Scientist: The target is a helix-turn-helix protein from Bacteroidota, possibly just one domain of it.

Target sequence: MAAKEKLKADLKVLSENLKSLRKQALIKIKGIEGYLGVDGGHYRKYEYSDNEITPNVNTLSRLSKFYGVTLDDLIKKRNLALGSDLTDLESFKKKYSAFPEYFMDSLSVPDFIRLKVFPLSEMESGLKVSEIIDLFPDEAINSKSLSRELSRMVNKGKLGRKDSSGKGSVYIYNLKESVDR

Starting minibinder: MSDDEDDPGATFHERWLARRIRWIGYGLETDIARSNPRIRAKYLRRLARTRAAFRRAAARRRARQ

Here is the predicted structure of the unmutated complex.
Amino acid sequence: MAAKEKLKADLKVLSENLKSLRKQALIKIKGIEGYLGVDGGHYRKYEYSDNEITPNVNTLSRLSKFYGVTLDDLIKKRNLALGSDLTDLESFKKKYSAFPEYFMDSLSVPDFIRLKVFPLSEMESGLKVSEIIDLFPDEAINSKSLSRELSRMVNKGKLGRKDSSGKGSVYIYNLKESVDR
Amino acid sequence: MSDDEDDPGATFHERWLARRIRWIGYGLETDIARSNPRIRAKYLRRLARTRAAFRRAAARRRARQ
């Protein structure tokens, strides 16, 4: 009974890490399937925690090396980032850069916030929408879409918000402790 | 100096920008980017903006020390 609940928790962490690391690498599911040499649709189930389907040990070992992380961290660590040794990932990107179906140009706005904005040290004291956009001039982010999604995250308790102008016209968004990605 | 990708004092933001610079560079080497001036110009603009962002982030970090 307790062992079954621990296994489900470990599988959820694994699924979330596989999804997060792939998005951090800006690789589409078709790209990671191409890397692994598996058929379409097969890999997606590993990222969907409710399916209780896991890669075999060989596939997990390849993925951990690809993302530059340990297998133990892949299964256990929350908020896992790409590692420092990305030799395989960089080789893959270089070799297959002519395959646009393998790679993302950009993240979705929710993913951009969780993966690029939340880790900023400035988010402890907070940032305005304009300041976030100025930090990422390469992303060409729509300010209305960013503001809308930040407000959704505040309403769900994932972020805090302060009224910078006192008139409801300019808000500062800050990271709360233990925020889920 | 600002183009060094593996500065051990680099922040999370700087590491993301350094990776982005490399990945845009791979896109520039494709036959599509070499043969299509519009696509090439788009990648070159992204690269220039990302390099500028990286230099600003590194300068901000050093100013805080």

Colleague: All the structures and binding effects we discuss are computed, and none is measured.

Scientist: The first step makes the binder replacements G9->D and R19->H. What happens?

Colleague: The design is predicted to bind much more weakly. Loop position 9 has no lasting contact either way. In helix 1, R19 lies against target L82 and L86, whereas histidine leaves them and hydrogen-bonds to K93. Binder W23 also loses its hold on target L26 and E90. The start remains the reference.

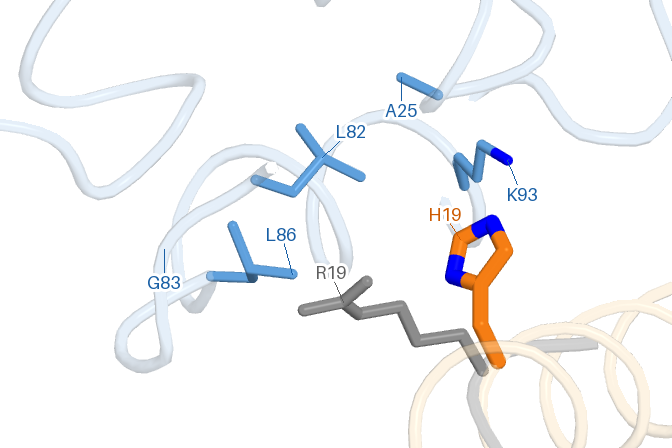
R19->H near target L82, L86 and K93, with the old side chain gray, the new one orange and target residues blue. Each close-up shows one of several predicted models, with close polar atoms joined by dashes; some don't hold up in repeat predictions, and the text doesn't count them.

Scientist: What about R19->Q together with R60->A?

Colleague: Computed binding drops sharply. Glutamine only grazes target L86, perhaps because it lacks arginine's reach toward the leucines. In helix 3, alanine gives up R60's faint contact with target L135. The two effects can't be separated, and neither replacement is kept.

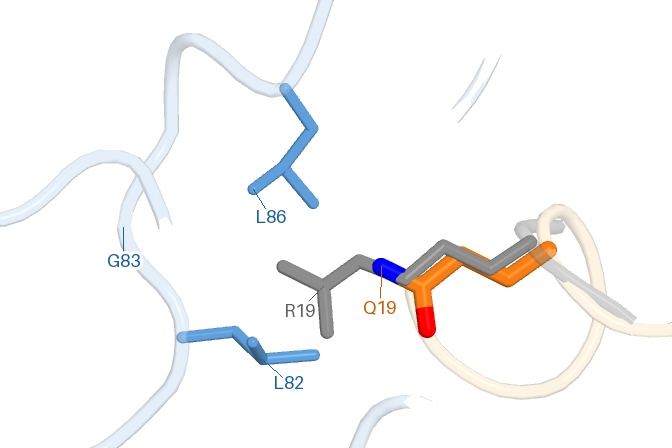
R19->Q beside target L82, G83 and L86.

Scientist: And R20->Q with R46->E?

Colleague: That pair is predicted to bind worse. At position 20 in helix 1, glutamine still meets target L26 but loses arginine's hydrogen bond to the D105 backbone. In helix 3, R46 brushes D105, while glutamate makes no lasting contact. Removing positive charge and adding negative charge near an aspartate is a plausible cause.

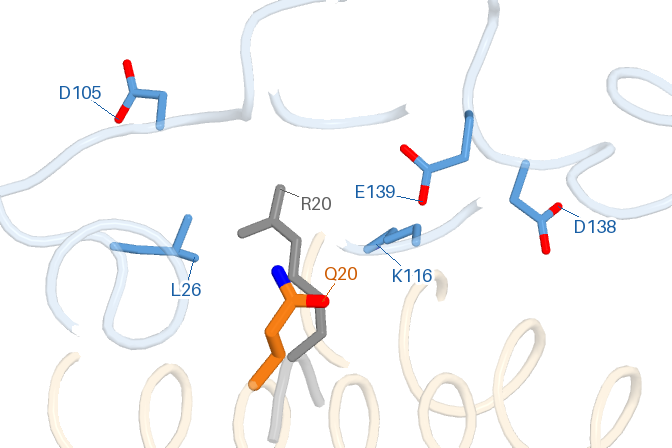
R20->Q with target L26, D105, K116 and D138.

Scientist: Next come F12->W and Y26->E, both in helix 1.

Colleague: They are strongly disfavored by the calculation, which finds no reliable placement for the binder. In the reference, F12 rests on target P119, and Y26 lies along K93 and K94, with hydrogen bonds to E90 and S97. Tryptophan may be too bulky, or glutamate may be repelled by E90, but either explanation is a guess.

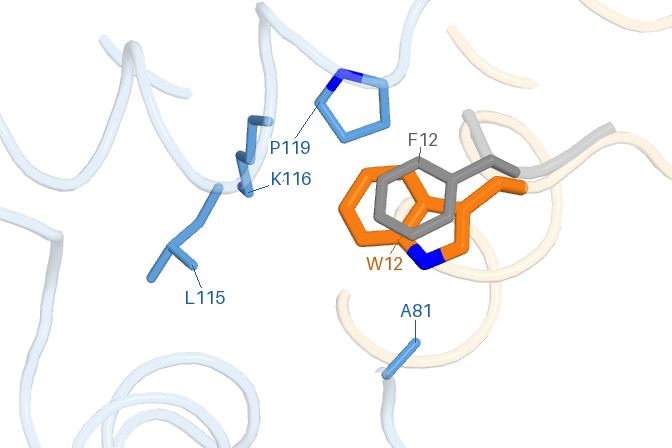
F12->W laid onto the earlier design's pose, near target A81, K116 and P119.

Scientist: What does G9->D do alone?

Colleague: Predicted affinity is essentially unchanged, so the reference stays. Neither residue engages the target from this loop. That suggests R19->H accounts for the large loss in the first step.

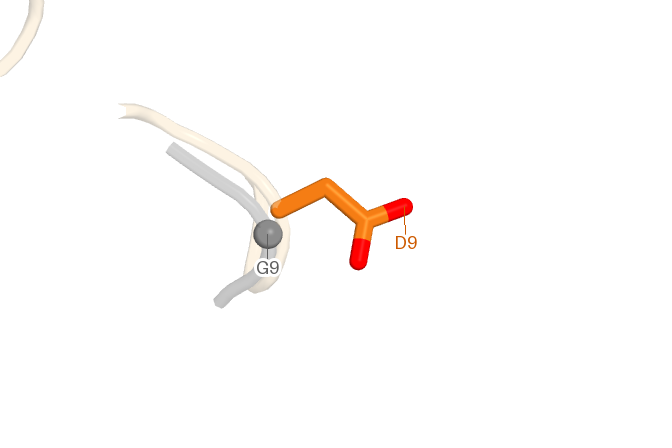
G9->D, with no target residue close enough to draw.

Scientist: How about R20->I?

Colleague: Predicted affinity decreases greatly, and the modelled binding position becomes uncertain. Isoleucine could in principle suit target L26, but its side chain cannot donate arginine's hydrogen bond to the D105 backbone. Taken with the glutamine variant, this suggests the site prefers a long, positively charged donor.

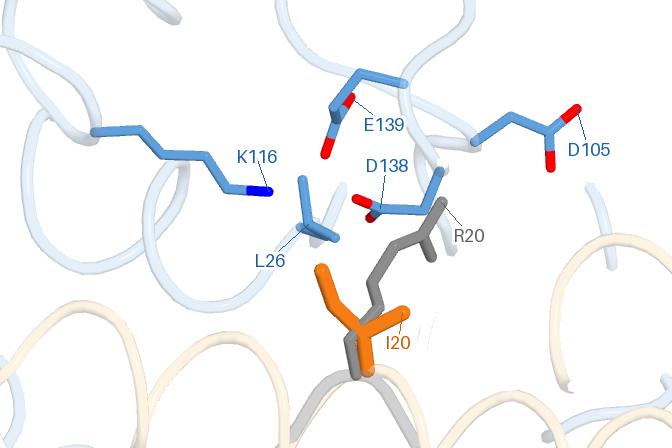
R20->I laid onto the earlier design's pose, near target L26, D105 and D138.

Scientist: And A53->L, in helix 3?

Colleague: It is predicted to bind far worse, again without a dependable model of the complex. A53 sits directly against target P137. I infer that a methyl group fills the available room and leucine would force the surfaces apart.

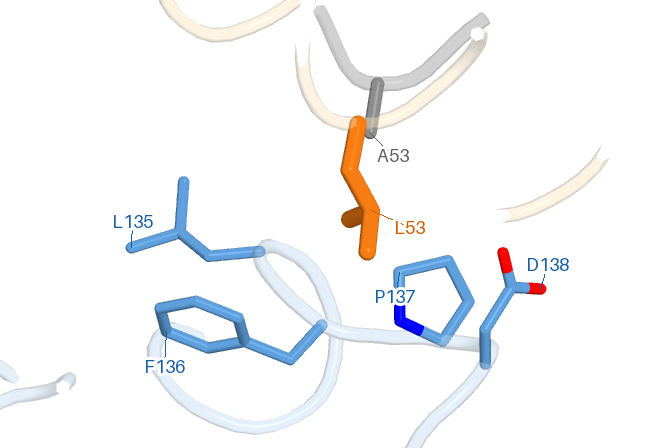
A53->L beside target L135, F136, P137 and D138.

Scientist: One turn back along that helix, what does R49->H do?

Colleague: Computed binding stays about level. R49 skims target P137 and D138, while histidine settles against D138, and binder W16 picks up target L26. These added contacts bring no clear benefit, so the reference keeps arginine.

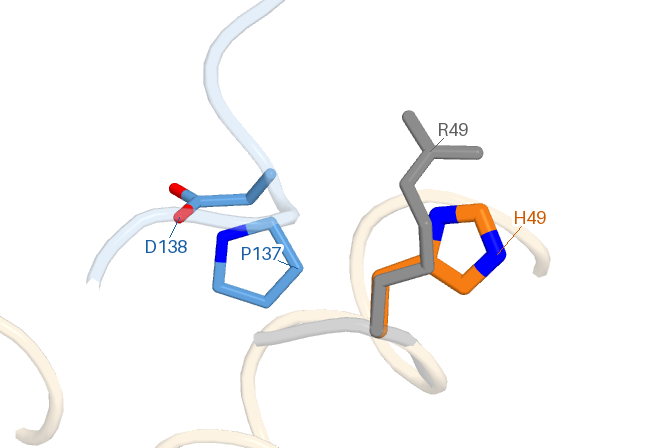
R49->H next to target P137 and D138.

Scientist: Now I32->E in helix 2, with I39->L in helix 3.

Colleague: This design is predicted to bind better and becomes the reference. Neither isoleucine has a persistent target contact. E32 now touches target A98, while L39 stays out of the interface. Elsewhere, binder K42 forms a salt bridge with target D105 and binder A53 reaches D138, though binder H13 leaves L120. The benefit may be indirect, and I can't assign it to either replacement.

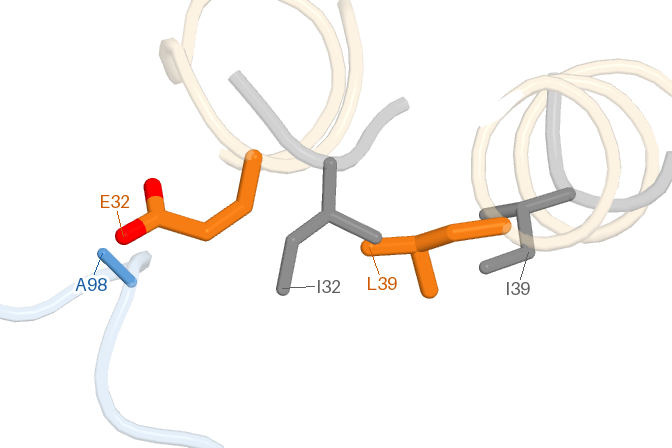
I32->E and I39->L, with target A98.

Scientist: On that new reference, what about H13->R and R19->M?

Colleague: Computed binding goes down. At position 13 in helix 1, arginine preserves the hydrogen bond to the target's L135 backbone but loses the histidine ring's contact with F136. Methionine at 19 moves from target L82 to L86 and E90. Binder F12 and W16 also shift toward L82, losing contacts that include P119 and Q24, respectively. Either replacement could drive this rearrangement, and both are dropped.

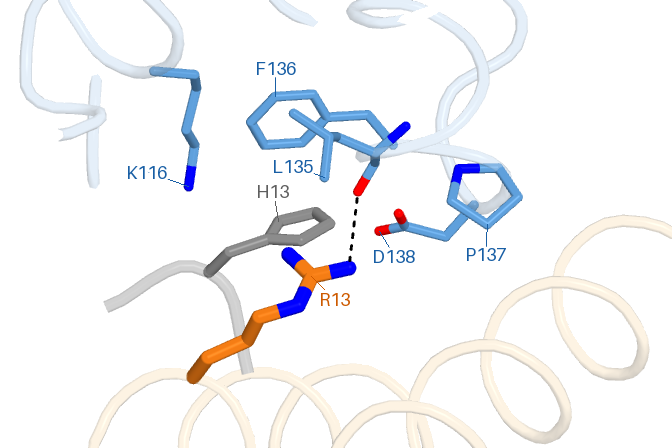
H13->R near target K116, L135 and F136.

Scientist: What happens with G27->K, late in helix 1?

Colleague: Predicted affinity increases, and lysine joins the reference. Glycine only brushes target S97, whereas K27 hydrogen-bonds to its backbone. The binder also repositions, bringing its F12 against target K116 and its H13 against L120 and L135, while a few other contacts lapse. The new bond and altered fit may both help, and lysine generally supports a helix better than glycine.

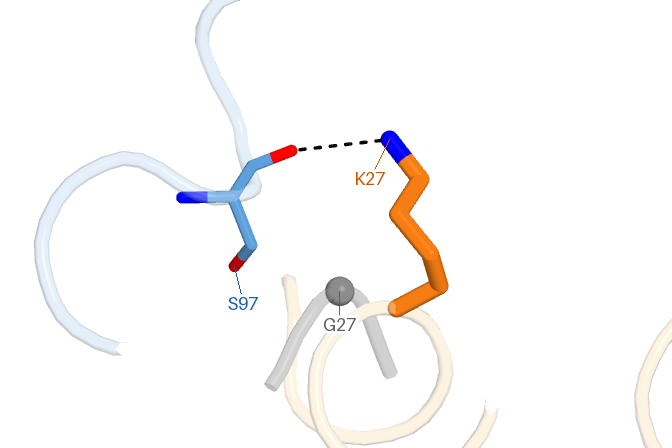
G27->K beside target S97.

Scientist: And T50->L, in helix 3?

Colleague: The calculation disfavors it heavily. T50 lies at the edge of target P137 and D138, while leucine only grazes D105, and the binder shifts. Binder R20 loses its hydrogen bond to the D105 backbone and its contact with D138, and binder W16 leaves target L26. A larger nonpolar group probably fits poorly beside this acidic patch.

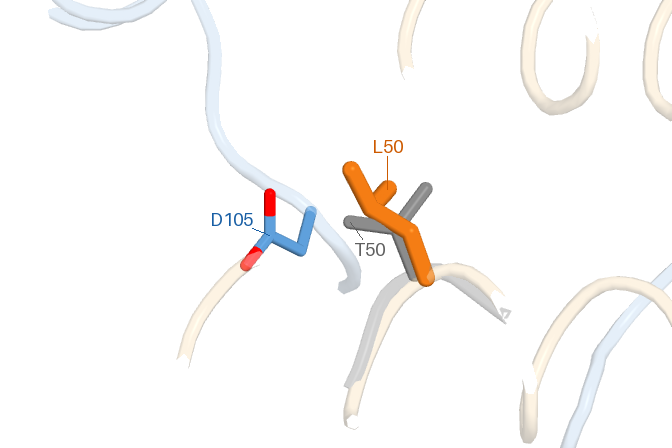
T50->L near target D105, with the old binder laid onto the new pose.

Scientist: What about W23->L, in helix 1?

Colleague: It is predicted to bind much more weakly. Tryptophan's broad ring spans target K93, S97 and F103, whereas leucine just reaches K93. The binder's R20 salt bridge to D105 and K27 hydrogen bond to S97 also disappear. The ring seems to support the surrounding interface in a way a smaller hydrophobic group cannot.

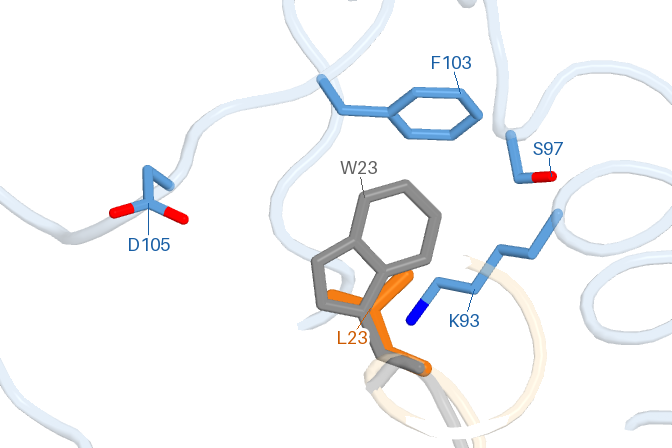
W23->L among target K93, S97, F103 and D105.

Scientist: Back at position 19, how does R19->Y fare?

Colleague: Computed binding is about the same. Arginine touches target L82, while tyrosine spreads across A25, L86, L89, E90 and K93, hydrogen-bonding to K93 and the A25 backbone. Meanwhile, binder R20 loses its salt bridge with D105, which may offset those gains. Position 19 evidently can do without a positive charge, but the reference retains arginine.

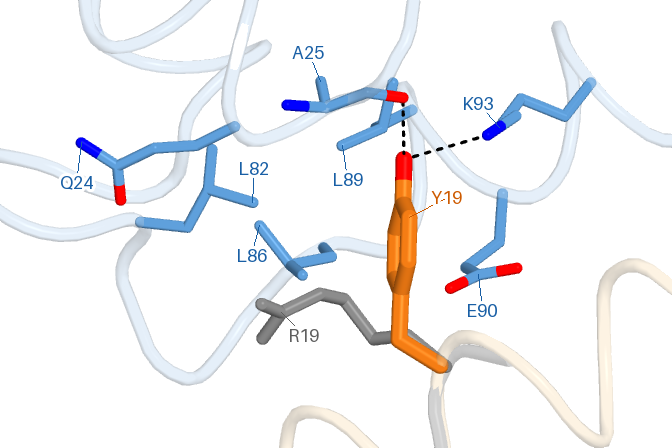
R19->Y with target A25, L82, L86, E90 and K93.

Scientist: And L17->W in helix 1, with R56->Y in helix 3?

Colleague: The calculation shows no real preference, so neither is carried forward. L17 skims target L135, whereas tryptophan lies against F136 and D138 and hydrogen-bonds to D138. Position 56 merely trades a faint contact with D134 for one with L135. Binder H13 switches its hydrogen bond from the target's L135 backbone to that of K116, so the pair seems to redistribute the interface without improving it.

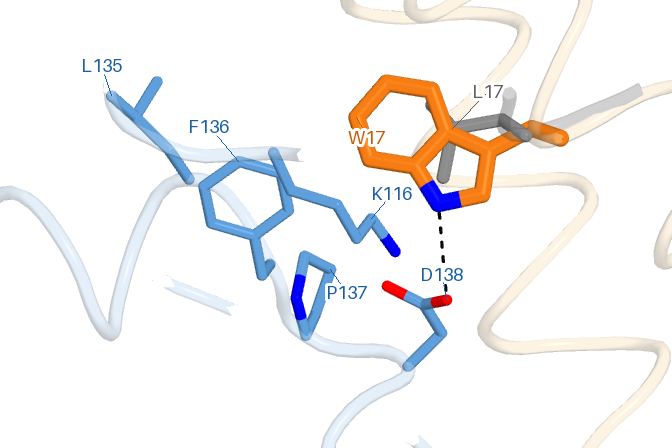
L17->W beside target L135, F136 and D138.

Scientist: What about F12->H with K27->G?

Colleague: Predicted affinity decreases steeply. F12 rests on target K116 and P119, but the smaller, more polar histidine only brushes A81. Glycine gives up the hydrogen bond to target S97, and binder R20 loses its bonds to D105. Undoing the favored lysine probably costs something, so histidine's share is unclear.

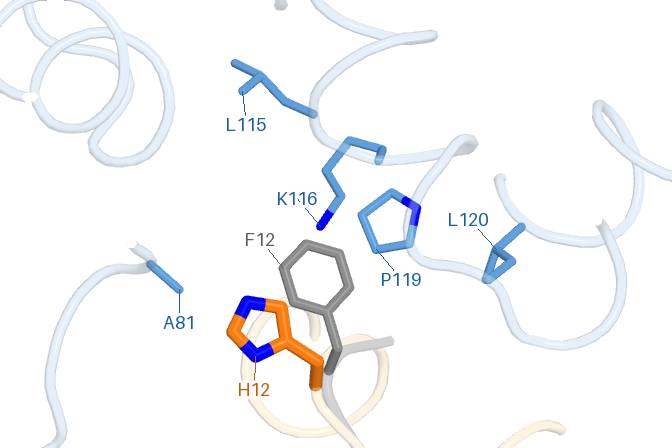
F12->H near target A81, K116 and P119.

Scientist: And W16->Q with Y26->Q?

Colleague: This pair is predicted to bind far worse, with no trustworthy arrangement of the two chains. In the reference, binder W16 contacts target L26 and K116, while binder Y26 lies along K93 and K94 and hydrogen-bonds to E90. Glutamine can hydrogen-bond but offers no flat ring to cover those carbon chains. That may explain the loss, though neither position is isolated.

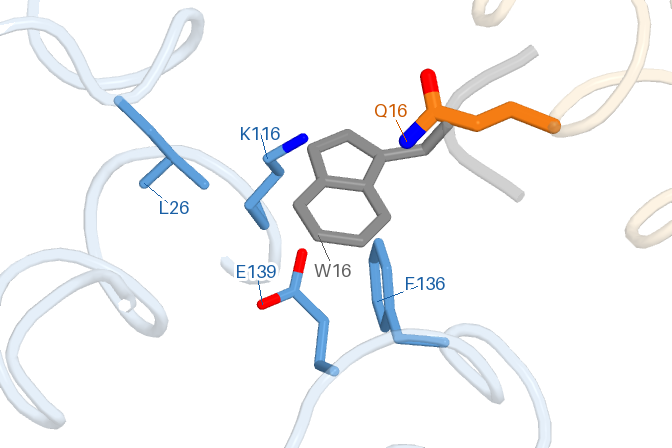
W16->Q near target L26, K116 and F136.

Scientist: Which design comes out best overall?

Colleague: The one carrying G27->K, I32->E and I39->L. It is predicted to bind much more tightly than the start, with a confidently modelled interface.

Final sequence: MSDDEDDPGATFHERWLARRIRWIGYKLETDEARSNPRLRAKYLRRLARTRAAFRRAAARRRARQ

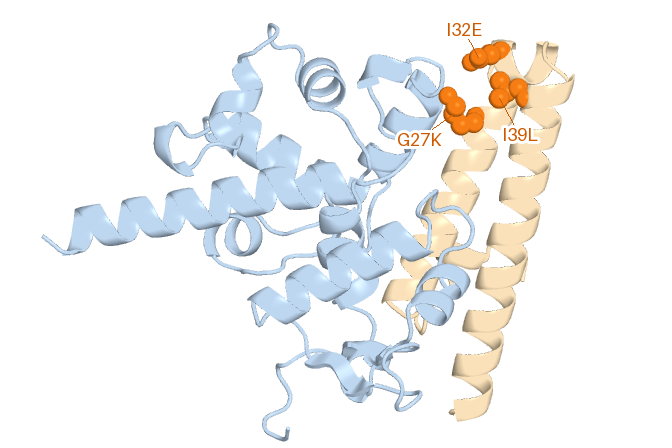
The whole final complex, with the target pale blue, the binder pale orange and side chains that differ from the start as orange spheres.

Scientist: So what does this target want from a binder?

Colleague: The predictions favor a helix 1 face rich in rings. W23 has the clearest support, covering target K93, S97 and F103. Binder F12 meets target K116 and P119, H13 meets L120, L135 and F136, W16 meets L26 and K116, and Y26 meets E90, K93 and K94. The evidence for those four comes only from paired replacements.

Around the rings, the predictions favor long, positive side chains. Binder R20 and R46 form salt bridges with target D105 and D138, R22 pairs with E90, and K27 bonds to the S97 backbone. Position 19 accepts arginine or tyrosine, while designs with histidine, glutamine or methionine there fare worse. E32 and L39 are favored together, for reasons the contacts leave unclear.

The calculations argue against shrinking W23, making position 20 hydrophobic, or putting leucine at 50 or 53, where small residues suit the target's loop around P137. Extra contacts alone don't raise computed binding, apparently because they can displace ones the binder already has.